# Shaping a minibinder against a Streptomyces Roadblock/LAMTOR2 protein

Target, a Roadblock/LAMTOR2 domain-containing protein from Streptomyces (possibly a single domain of it): MIIQFTVRPDQGPPGGFDLGDMLWRGDLGEANSAGHHPDQGMMIHLAVTQLLDAMSGLLAGGTATSSFVGTDSSFTLTFKAVRAGVSVASASGKVAVVSRAALAITLLRAAEELADSTAASLPADDGVLDDYTAALNRFRGIAHAL

Starting binder, 87 residues: NLEELIDELRELLKEAAKTTDEEEKEELLEKIHEVAEEILEEFQKTKDEEMKRRVKRLFKVVRKVFKKGNKILFNLFKDIYEIVFSQ

Predicted starting complex, target first:
Amino acid sequence: MIIQFTVRPDQGPPGGFDLGDMLWRGDLGEANSAGHHPDQGMMIHLAVTQLLDAMSGLLAGGTATSSFVGTDSSFTLTFKAVRAGVSVASASGKVAVVSRAALAITLLRAAEELADSTAASLPADDGVLDDYTAALNRFRGIAHAL
Amino acid sequence: NLEELIDELRELLKEAAKTTDEEEKEELLEKIHEVAEEILEEFQKTKDEEMKRRVKRLFKVVRKVFKKGNKILFNLFKDIYEIVFSQ
């Protein structure tokens, strides 16, 4: 399974409210926020922060199902704990069934890449940066324990 | 419409977060206040439940972010949040 978080071009210096996209590609299908009408892009740092917290709950075994909706868009993902791991679906159908460890590592890498590319350039007193970093640190702990 | 207002608010927030000139920032904050009130008016009129959920998520996150950095915007989004979530 492939997960990519991107910041849209031509938004000036990096900012906590920058618009971006998610791509989720698996053996069963694909979910992509880009290329839709109406637009499904989202404030990507805020969206990934919420996603990391939702996946922390699911992968730590606290919930059986988790839904994600973009912070300011209609982009949707549903995650269900199943015997083989986690079922990932979008509004248009299934994307993949992957192991808990594979989901955790793939999501962690995508979120760390976003942090390295743009989130590290946000102002030090930015509440978006604080929330993103806290969520990433919590999720990293869970991913390493799987 | 509400989608256009949400897009306008996002662009204003991005500009306000990136500007270093305090006078320009104050002007942007005034515009943010006006657009946020327009969003509230449209929120109360609309029957589109998905759009209402979008507005609720947006205001919840923006209010939390401004709590640390801008008391004027925090109080604005706090007041609007209470109206939105009392509906």
């Amino acid at each position: 399974m492939i997960i990519q978080f991107t910041v849209r071009p031509d938004q000036g210096p990096p900012g906590g409210f920058d618009l971006g996209d998610m791509l989720w590609r698996g053996d069963l299908g694909e979910a992509n926020s880009a290329g839709h009408h109406p637009d499904q892009g989202m404030m990507i740092h805020l969206a990934v922060t919420q996603l990391l917290d939702a996946m922390s709950g699911l992968l730590a075994g606290g919930t059986a199902t988790s839904s994600f909706v973009g912070t300011d868009s209609s982009f949707t993902l549903t995650f269900k704990a199943v015997r083989a791991g986690v079922s990932v679906a979008s509004a248009s159908g299934k994307v993949a069934v992957v192991s808990r460890a594979a989901l955790a590592i793939t999501l962690l890498r995508a979120a760390e890449e976003l942090a390295d590319s743009t989130a590290a350039s946000l102002p030090a007193d930015d509440g978006v940066l604080d929330d993103y970093t806290a969520a990433l640190n919590r999720f990293r702990g869970i991913a390493h324990a799987l | 419409n509400l989608e256009e207002l949400i897009d306008e608010l996002r662009e204003l927030l991005k500009e306000a977060a990136k500007t270093t000139d305090e006078e320009e920032k104050e002007e942007l904050l005034e515009k943010i206040h006006e657009v946020a009130e327009e969003i509230l008016e449209e929120f109360q009129k609309t029957k589109d439940e998905e759009m209402k959920r979008r507005v609720k998520r947006l205001f919840k996150v923006v209010r939390k972010v401004f709590k640390k950095g801008n008391k004027i915007l925090f109080n604005l989004f706090k007041d609007i949040y209470e109206i939105v979530f009392s509906q």

The target's site combines loops around Phe17 and Asp72, a strand bearing Val69, and helices bearing Leu46 and Asp131. The binder meets it mainly with helices 1 and 3. All structures and changes in binding described here are predicted, and none is measured.

Each variant is built on, and compared with, the parent, meaning the best design so far. Residues belong to the binder unless assigned to the target.

## Helices 1 and 3 and the adjoining loop

What p.Leu13Val with p.Glu50Gln does to predicted binding is weaken it. In the parent, Leu13 of helix 1 rests on target Phe17, while Glu50 of helix 3 only grazes target Val69 and Ser74. The variant cannot be placed reliably on the target. Valine may be too short to reach the aromatic ring, but either substitution could be responsible.

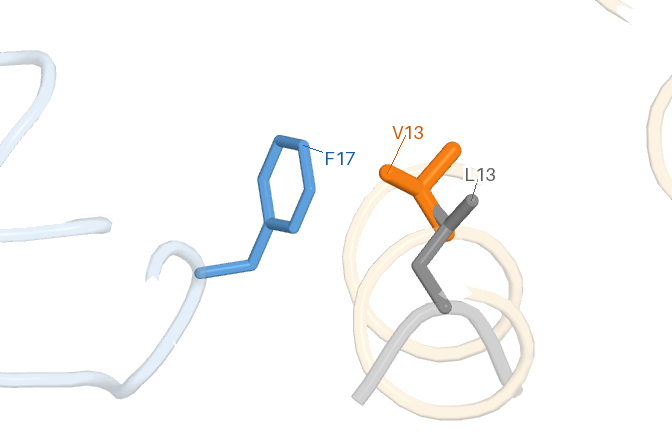
Position 13 in p.Leu13Val beside target Phe17, with the old side chain gray, the new one orange and target residues blue. Here and below, any dashes link polar atoms that lie close in one sampled model; only those that persist from model to model count as bonds in the text.

On this prediction, p.Gly69Arg would make binding stronger. Gly69, in the loop after helix 3, has no lasting contact. Arginine reaches across to lie against target Gly127 and form a salt bridge with target Asp131. That charge pair probably outweighs the loss of Val65's contact with target Val128. This variant becomes the parent.

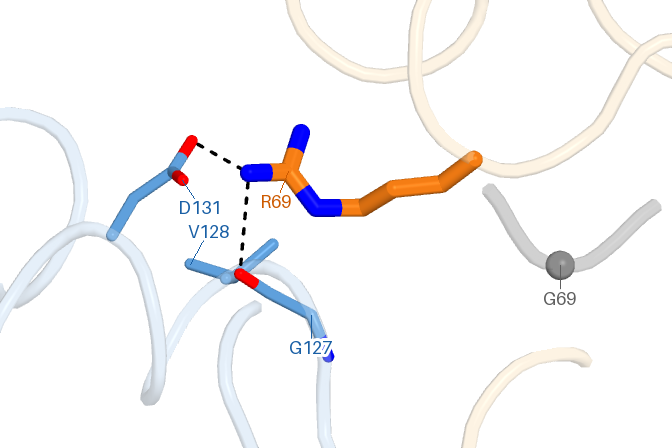
The p.Gly69Arg substitution with target Gly127, Val128 and Asp131.

The binder is next changed by p.Ile6Leu and p.Arg57Asn, and what follows for modelled binding is enhancement. Position 6 in helix 1 only brushes target Asp72, before and after. In helix 3, Asn57 keeps arginine's packing on target Val69, but its backbone hydrogen-bond partner on the target shifts from Ser73 to Gly70. Arg54 gains a salt bridge with target Asp72, and Leu58 settles against target Met43. The shorter residue may let the helix sit closer, though its effect is not isolated. Both substitutions are kept.

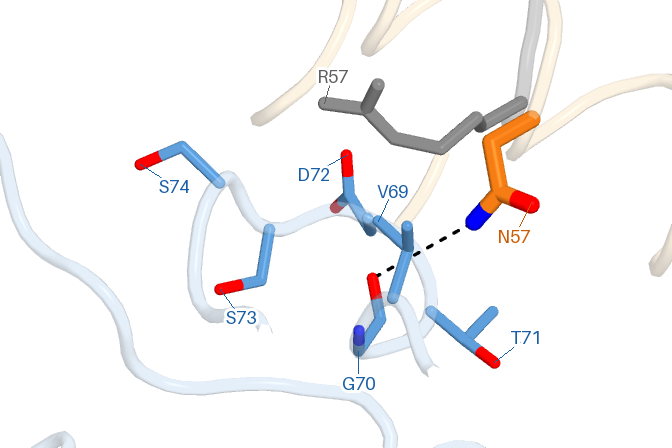
The p.Arg57Asn substitution beside target Val69 through Ser74.

In the variant with p.Lys18Ser and p.Arg69Glu, the predicted bond with the target is far weaker than in the parent. Lys18 of helix 1 hydrogen-bonds to the backbone of target Pro13, and Arg69 engages target Gly127 and Asp131. No dependable bound arrangement emerges for the variant. Serine may fall short of the backbone, and glutamate would be expected to repel the aspartate.

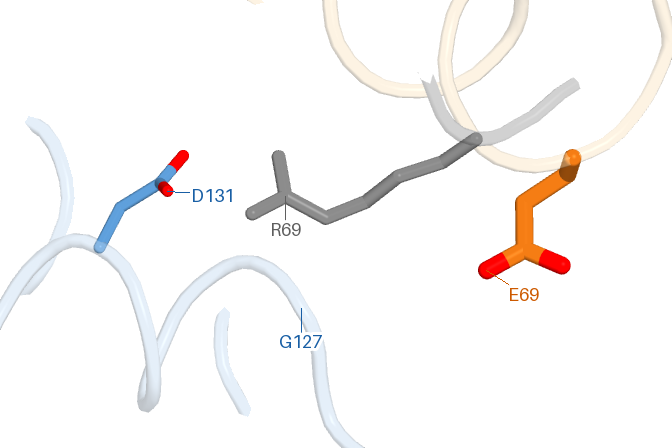
The p.Arg69Glu variant laid onto the parent's pose, with target Gly127 and Asp131.

## Around target Asp72 and Pro13

It would seem that p.Arg54Gln leaves predicted affinity lower. Arg54 of helix 3 holds target Asp72 by packing, a backbone hydrogen bond and a salt bridge. Glutamine lies against target Asp72 and Ser73 but makes neither polar link. Neighboring contacts shift, with Arg53 picking up some while Glu50, Asn57 and Leu58 each lose one. The positive charge appears hard to replace here.

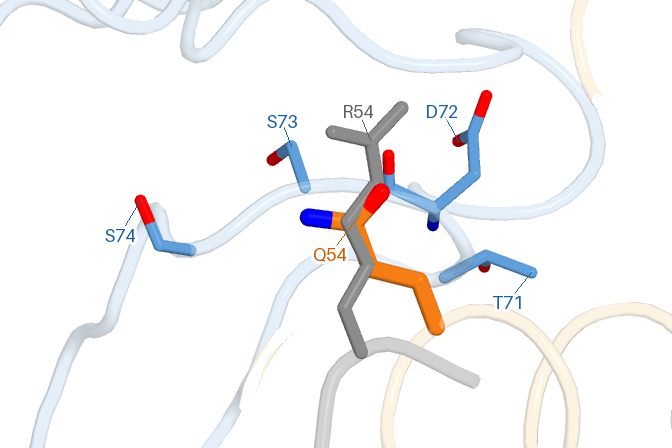
The p.Arg54Gln substitution with target Thr71, Asp72, Ser73 and Ser74.

What p.Lys14Ile with p.Arg54Phe does to computed binding is weaken it greatly. Lys14 of helix 1 hydrogen-bonds to target Gln11 and lies on target Phe17, while Arg54 pairs with target Asp72. The variant's position on the target is uncertain. Neither hydrophobic side chain can make those polar bonds, so both may contribute to the loss.

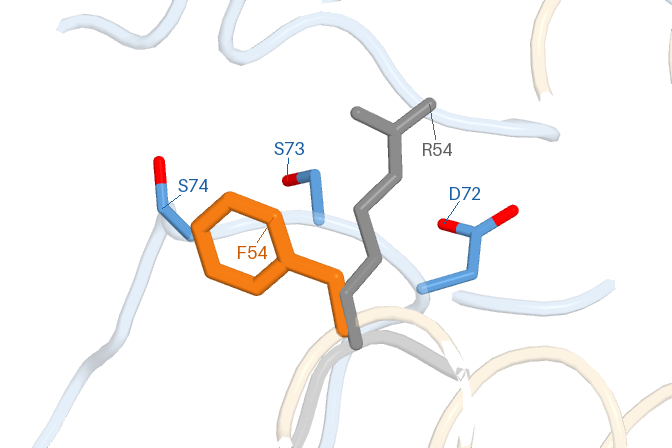
The p.Arg54Phe substitution near target Asp72, Ser73 and Ser74.

Together, p.Lys18Gln and p.Phe74Tyr would make binding much stronger on this prediction. Lys18 bonds to the target backbone at Pro13, whereas Gln18 bonds at both Pro13 and Pro14. Lys14 also gains a bond to the target Pro13 backbone and gives up its packing on target Phe17. Position 74 in helix 4 stays out of contact. An amide fitting the loop's exposed carbonyls is a plausible explanation, though tyrosine could help indirectly. Both pass into the new parent.

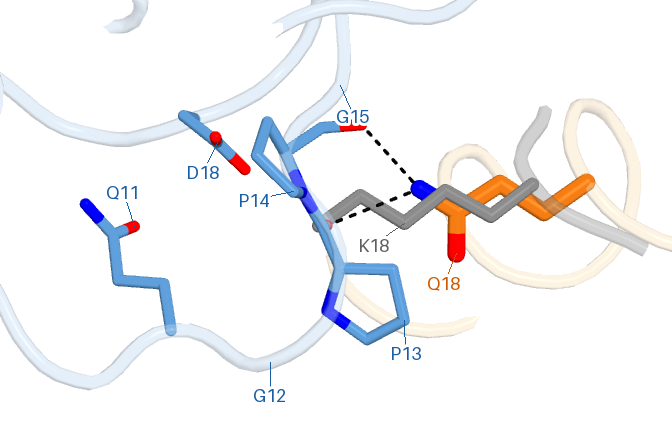
The p.Lys18Gln substitution with target Gln11 through Gly15 and Asp18.

## The middle of helix 3 and the surrounding helices

When the binder is changed by p.Asn57Asp and p.Val61Phe, what follows for predicted binding is severe impairment. Asn57, which now packs on target Val69 and bonds to its backbone, gives way to an aspartate with no stable contact. Phe61 touches the same target residues as valine: Leu46, Gln50 and Thr71. Gln18, Leu58 and Val65 each lose a contact. Aspartate's inability to donate a hydrogen bond could be the cause, as could crowding by the ring.

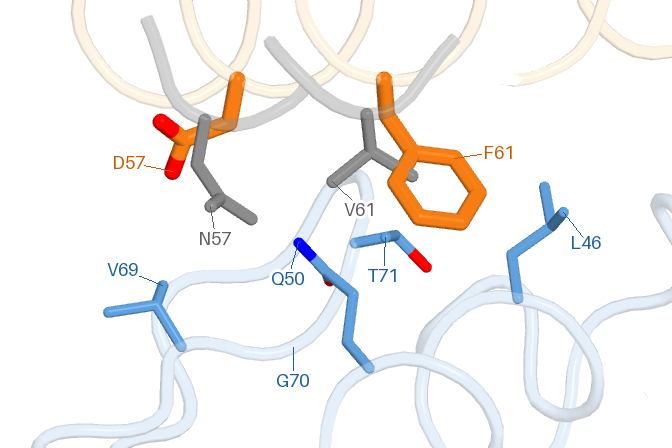
The p.Val61Phe and p.Asn57Asp substitutions with target Leu46, Gln50, Val69, Gly70 and Thr71.

With p.Ala17Ser and p.Glu37Tyr, the modelled bond with the target is stronger than in the parent. Position 17 in helix 1 only skims target Phe17 with either side chain, and position 37 in helix 2 makes no regular contact. The contacts do not explain the gain. Both substitutions are carried forward.

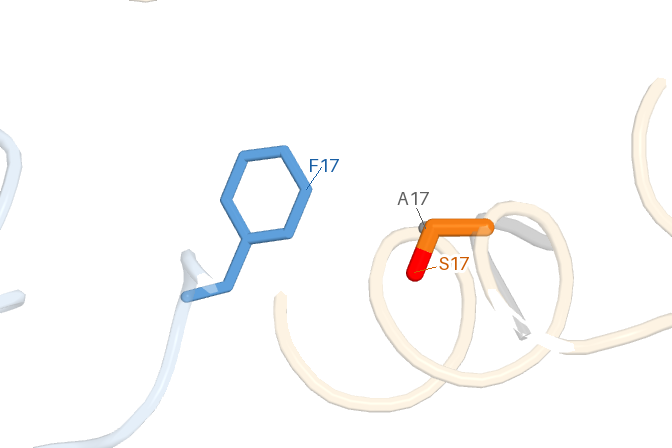
The p.Ala17Ser substitution beside target Phe17.

The prediction suggests that p.Val61Ala leaves affinity much lower. Of valine's three target partners, Leu46, Gln50 and Thr71, alanine reaches only Thr71. Asn57 also loses its backbone hydrogen bond, although Val65 regains target Val128. Removing two methyl groups probably leaves this spot underfilled.

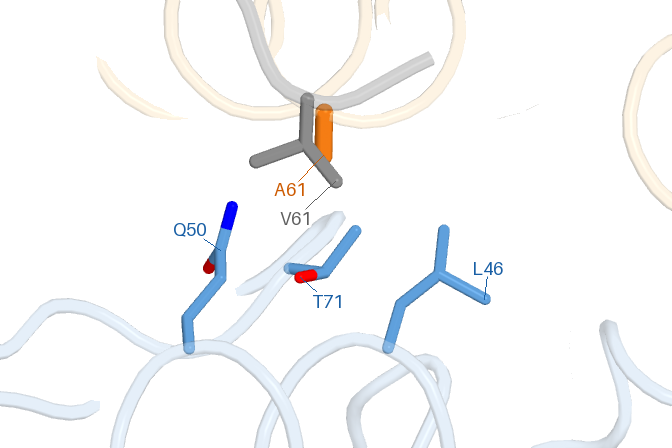
The p.Val61Ala substitution with target Leu46, Gln50 and Thr71.

What p.Leu73Val does to predicted binding is weaken it sharply. Neither side chain at this helix 4 position keeps contact with the target, yet Arg10 loses its packing on target Phe17. Valine is shorter and less suited to helices, so it may disturb the fold supporting the interface. The contacts alone cannot settle this.

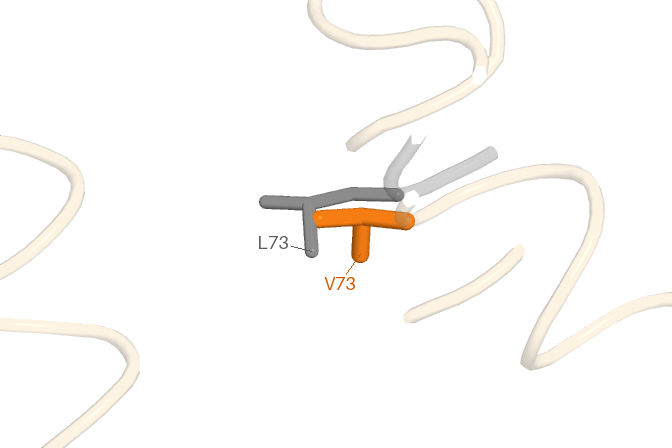
The p.Leu73Val substitution, with no target residue near enough to draw.

On this prediction, p.Lys52Arg with p.Val62Thr would make binding about the same. Neither helix 3 position holds on to the target before or after. One substitution preserves charge and the other shape, which may explain the tolerance. The parent stays.

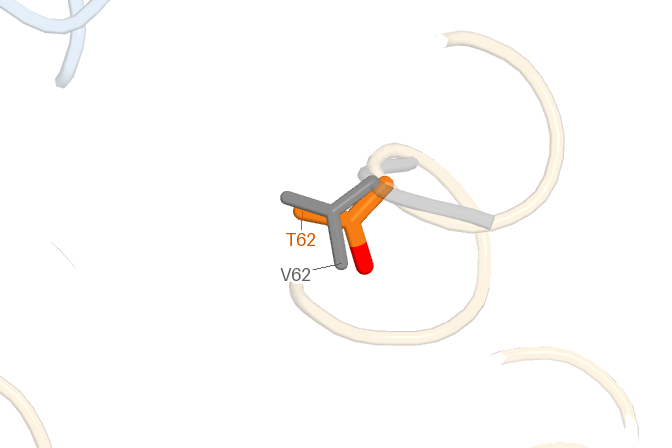
The p.Val62Thr substitution, with no target residue in range to draw.

The binder is changed by p.Asn57Asp alone, and the computed result is a large impairment of binding. Aspartate loses the backbone hydrogen bond to target Val69 and scarcely touches that residue. Arg54, Val61 and Val65 lose packing contacts too. Trading an amide donor for a negative charge near backbone carbonyls is the likely problem. This could also account for the earlier loss with p.Val61Phe, leaving phenylalanine's own effect unknown.

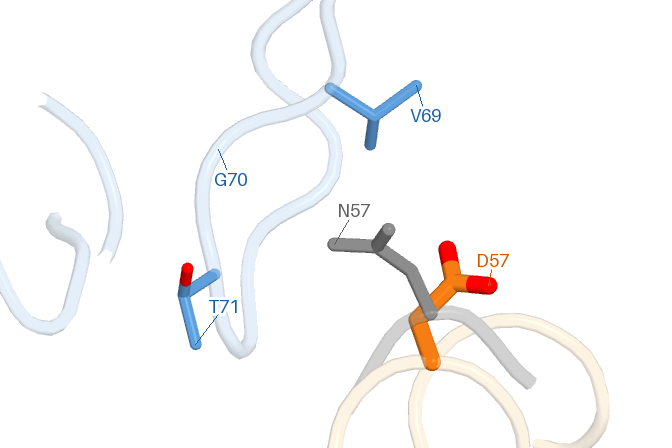
The p.Asn57Asp substitution with target Val69, Gly70 and Thr71.

In the variant with p.Lys47Glu and p.Val62Thr, the predicted bond is weaker than in the parent. Loop position 47 makes no persistent contact with either charge, and Thr62 now just grazes target Leu46. Since threonine was tolerated alongside p.Lys52Arg, suspicion falls on the added negative charge facing an aspartate-rich site, though no contact confirms this.

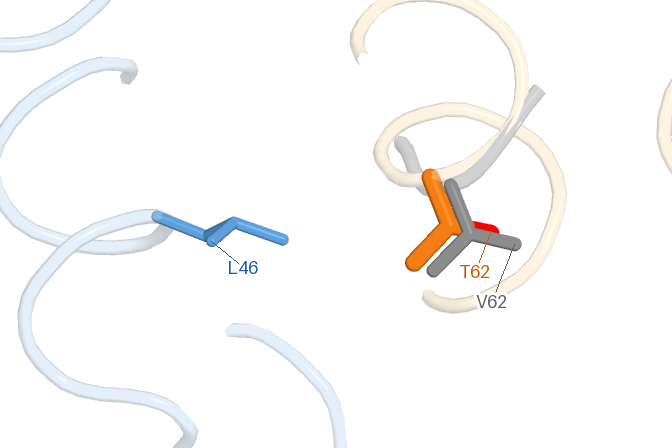
The p.Val62Thr substitution near target Leu46.

## Near target Asp18, Val69 and Asp131

It would seem that p.Lys14Glu leaves modelled affinity far lower. Lys14 now bonds to the target backbone at Gln11 and Pro13 and forms a salt bridge with target Asp18. Glutamate instead packs and hydrogen-bonds at target Gly15 and Phe17, bringing its negative charge close to that aspartate. Arg10 and Arg54 also lose contacts. The new bonds apparently cannot offset turning attraction into repulsion.

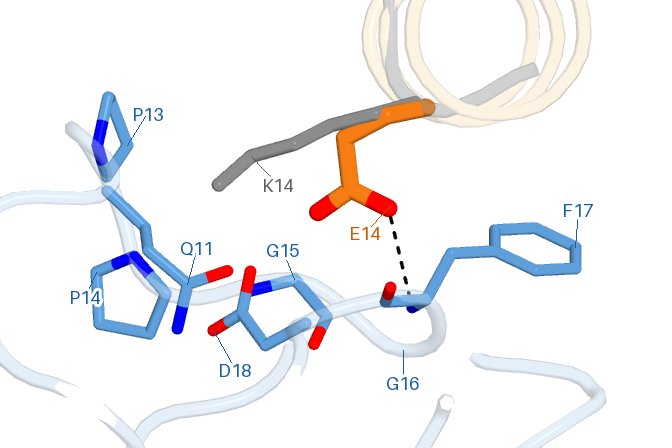
The p.Lys14Glu substitution with target Gln11 and Pro13 through Asp18.

What p.Asn57Gln with p.Arg69Ile does to predicted binding is weaken it considerably. Gln57 bonds to the target backbone at Val69 and Asp72 but lacks asparagine's packing on target Val69. Ile69 still touches target Gly127, without arginine's hydrogen bond or salt bridge. Lys68 takes over the pairing with target Asp131, and Arg10 and Arg53 gain backbone bonds, but Val61 and Val65 lose packing. The longer amide, the missing charge or both may be responsible.

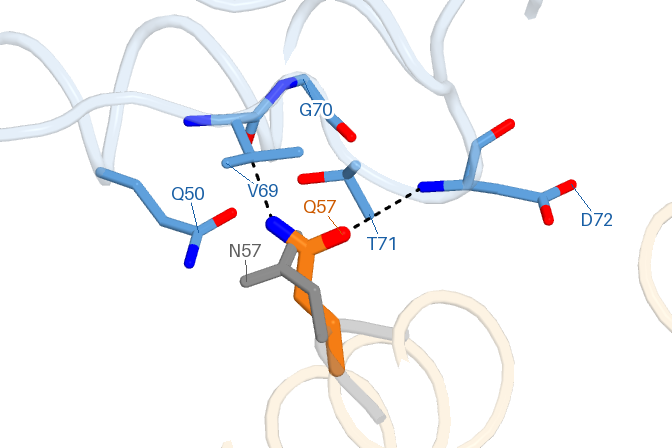
The p.Asn57Gln substitution with target Gln50 and Val69 through Asp72.

## What the target asks of a binder

The best design carries p.Ile6Leu, p.Ala17Ser, p.Lys18Gln, p.Glu37Tyr, p.Arg57Asn, p.Gly69Arg and p.Phe74Tyr. It is predicted to bind far better than the starting binder, with a confidently modelled interface.

Its sequence: NLEELLDELRELLKEASQTTDEEEKEELLEKIHEVAYEILEEFQKTKDEEMKRRVKNLFKVVRKVFKKRNKILYNLFKDIYEIVFSQ

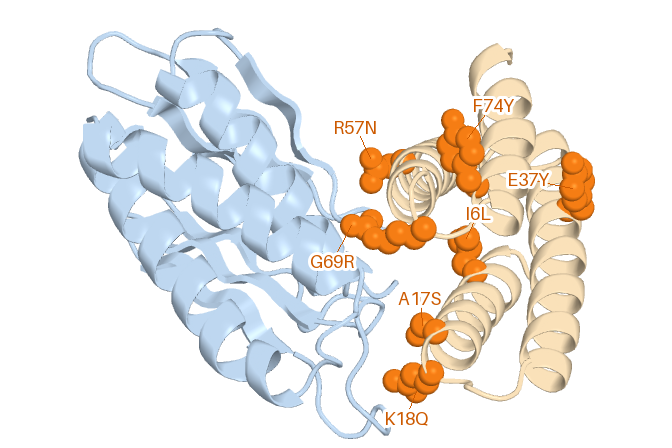
The final complex, with the target pale blue, the binder pale orange and side chains that differ from the start as orange spheres.

The predictions favor positive side chains facing three target aspartates: Lys14 at Asp18, Arg54 at Asp72 and Arg69 at Asp131. They also favor amides that bond to the target backbone, with Gln18 at Pro13 and Pro14, and Asn57 at Val69.

The favored design packs Arg10, Leu13 and Phe66 on target Phe17, Leu58 on target Met43, and Val61 and Val65 on target Leu46. Of these positions, only 61 is tested alone, and it prefers valine to alanine.

The predictions argue against acidic residues at 14, 57 and probably 69, against losing the charge at 54, and against shortening Val61 or Leu73, even though Leu73 has no steady contact with the target.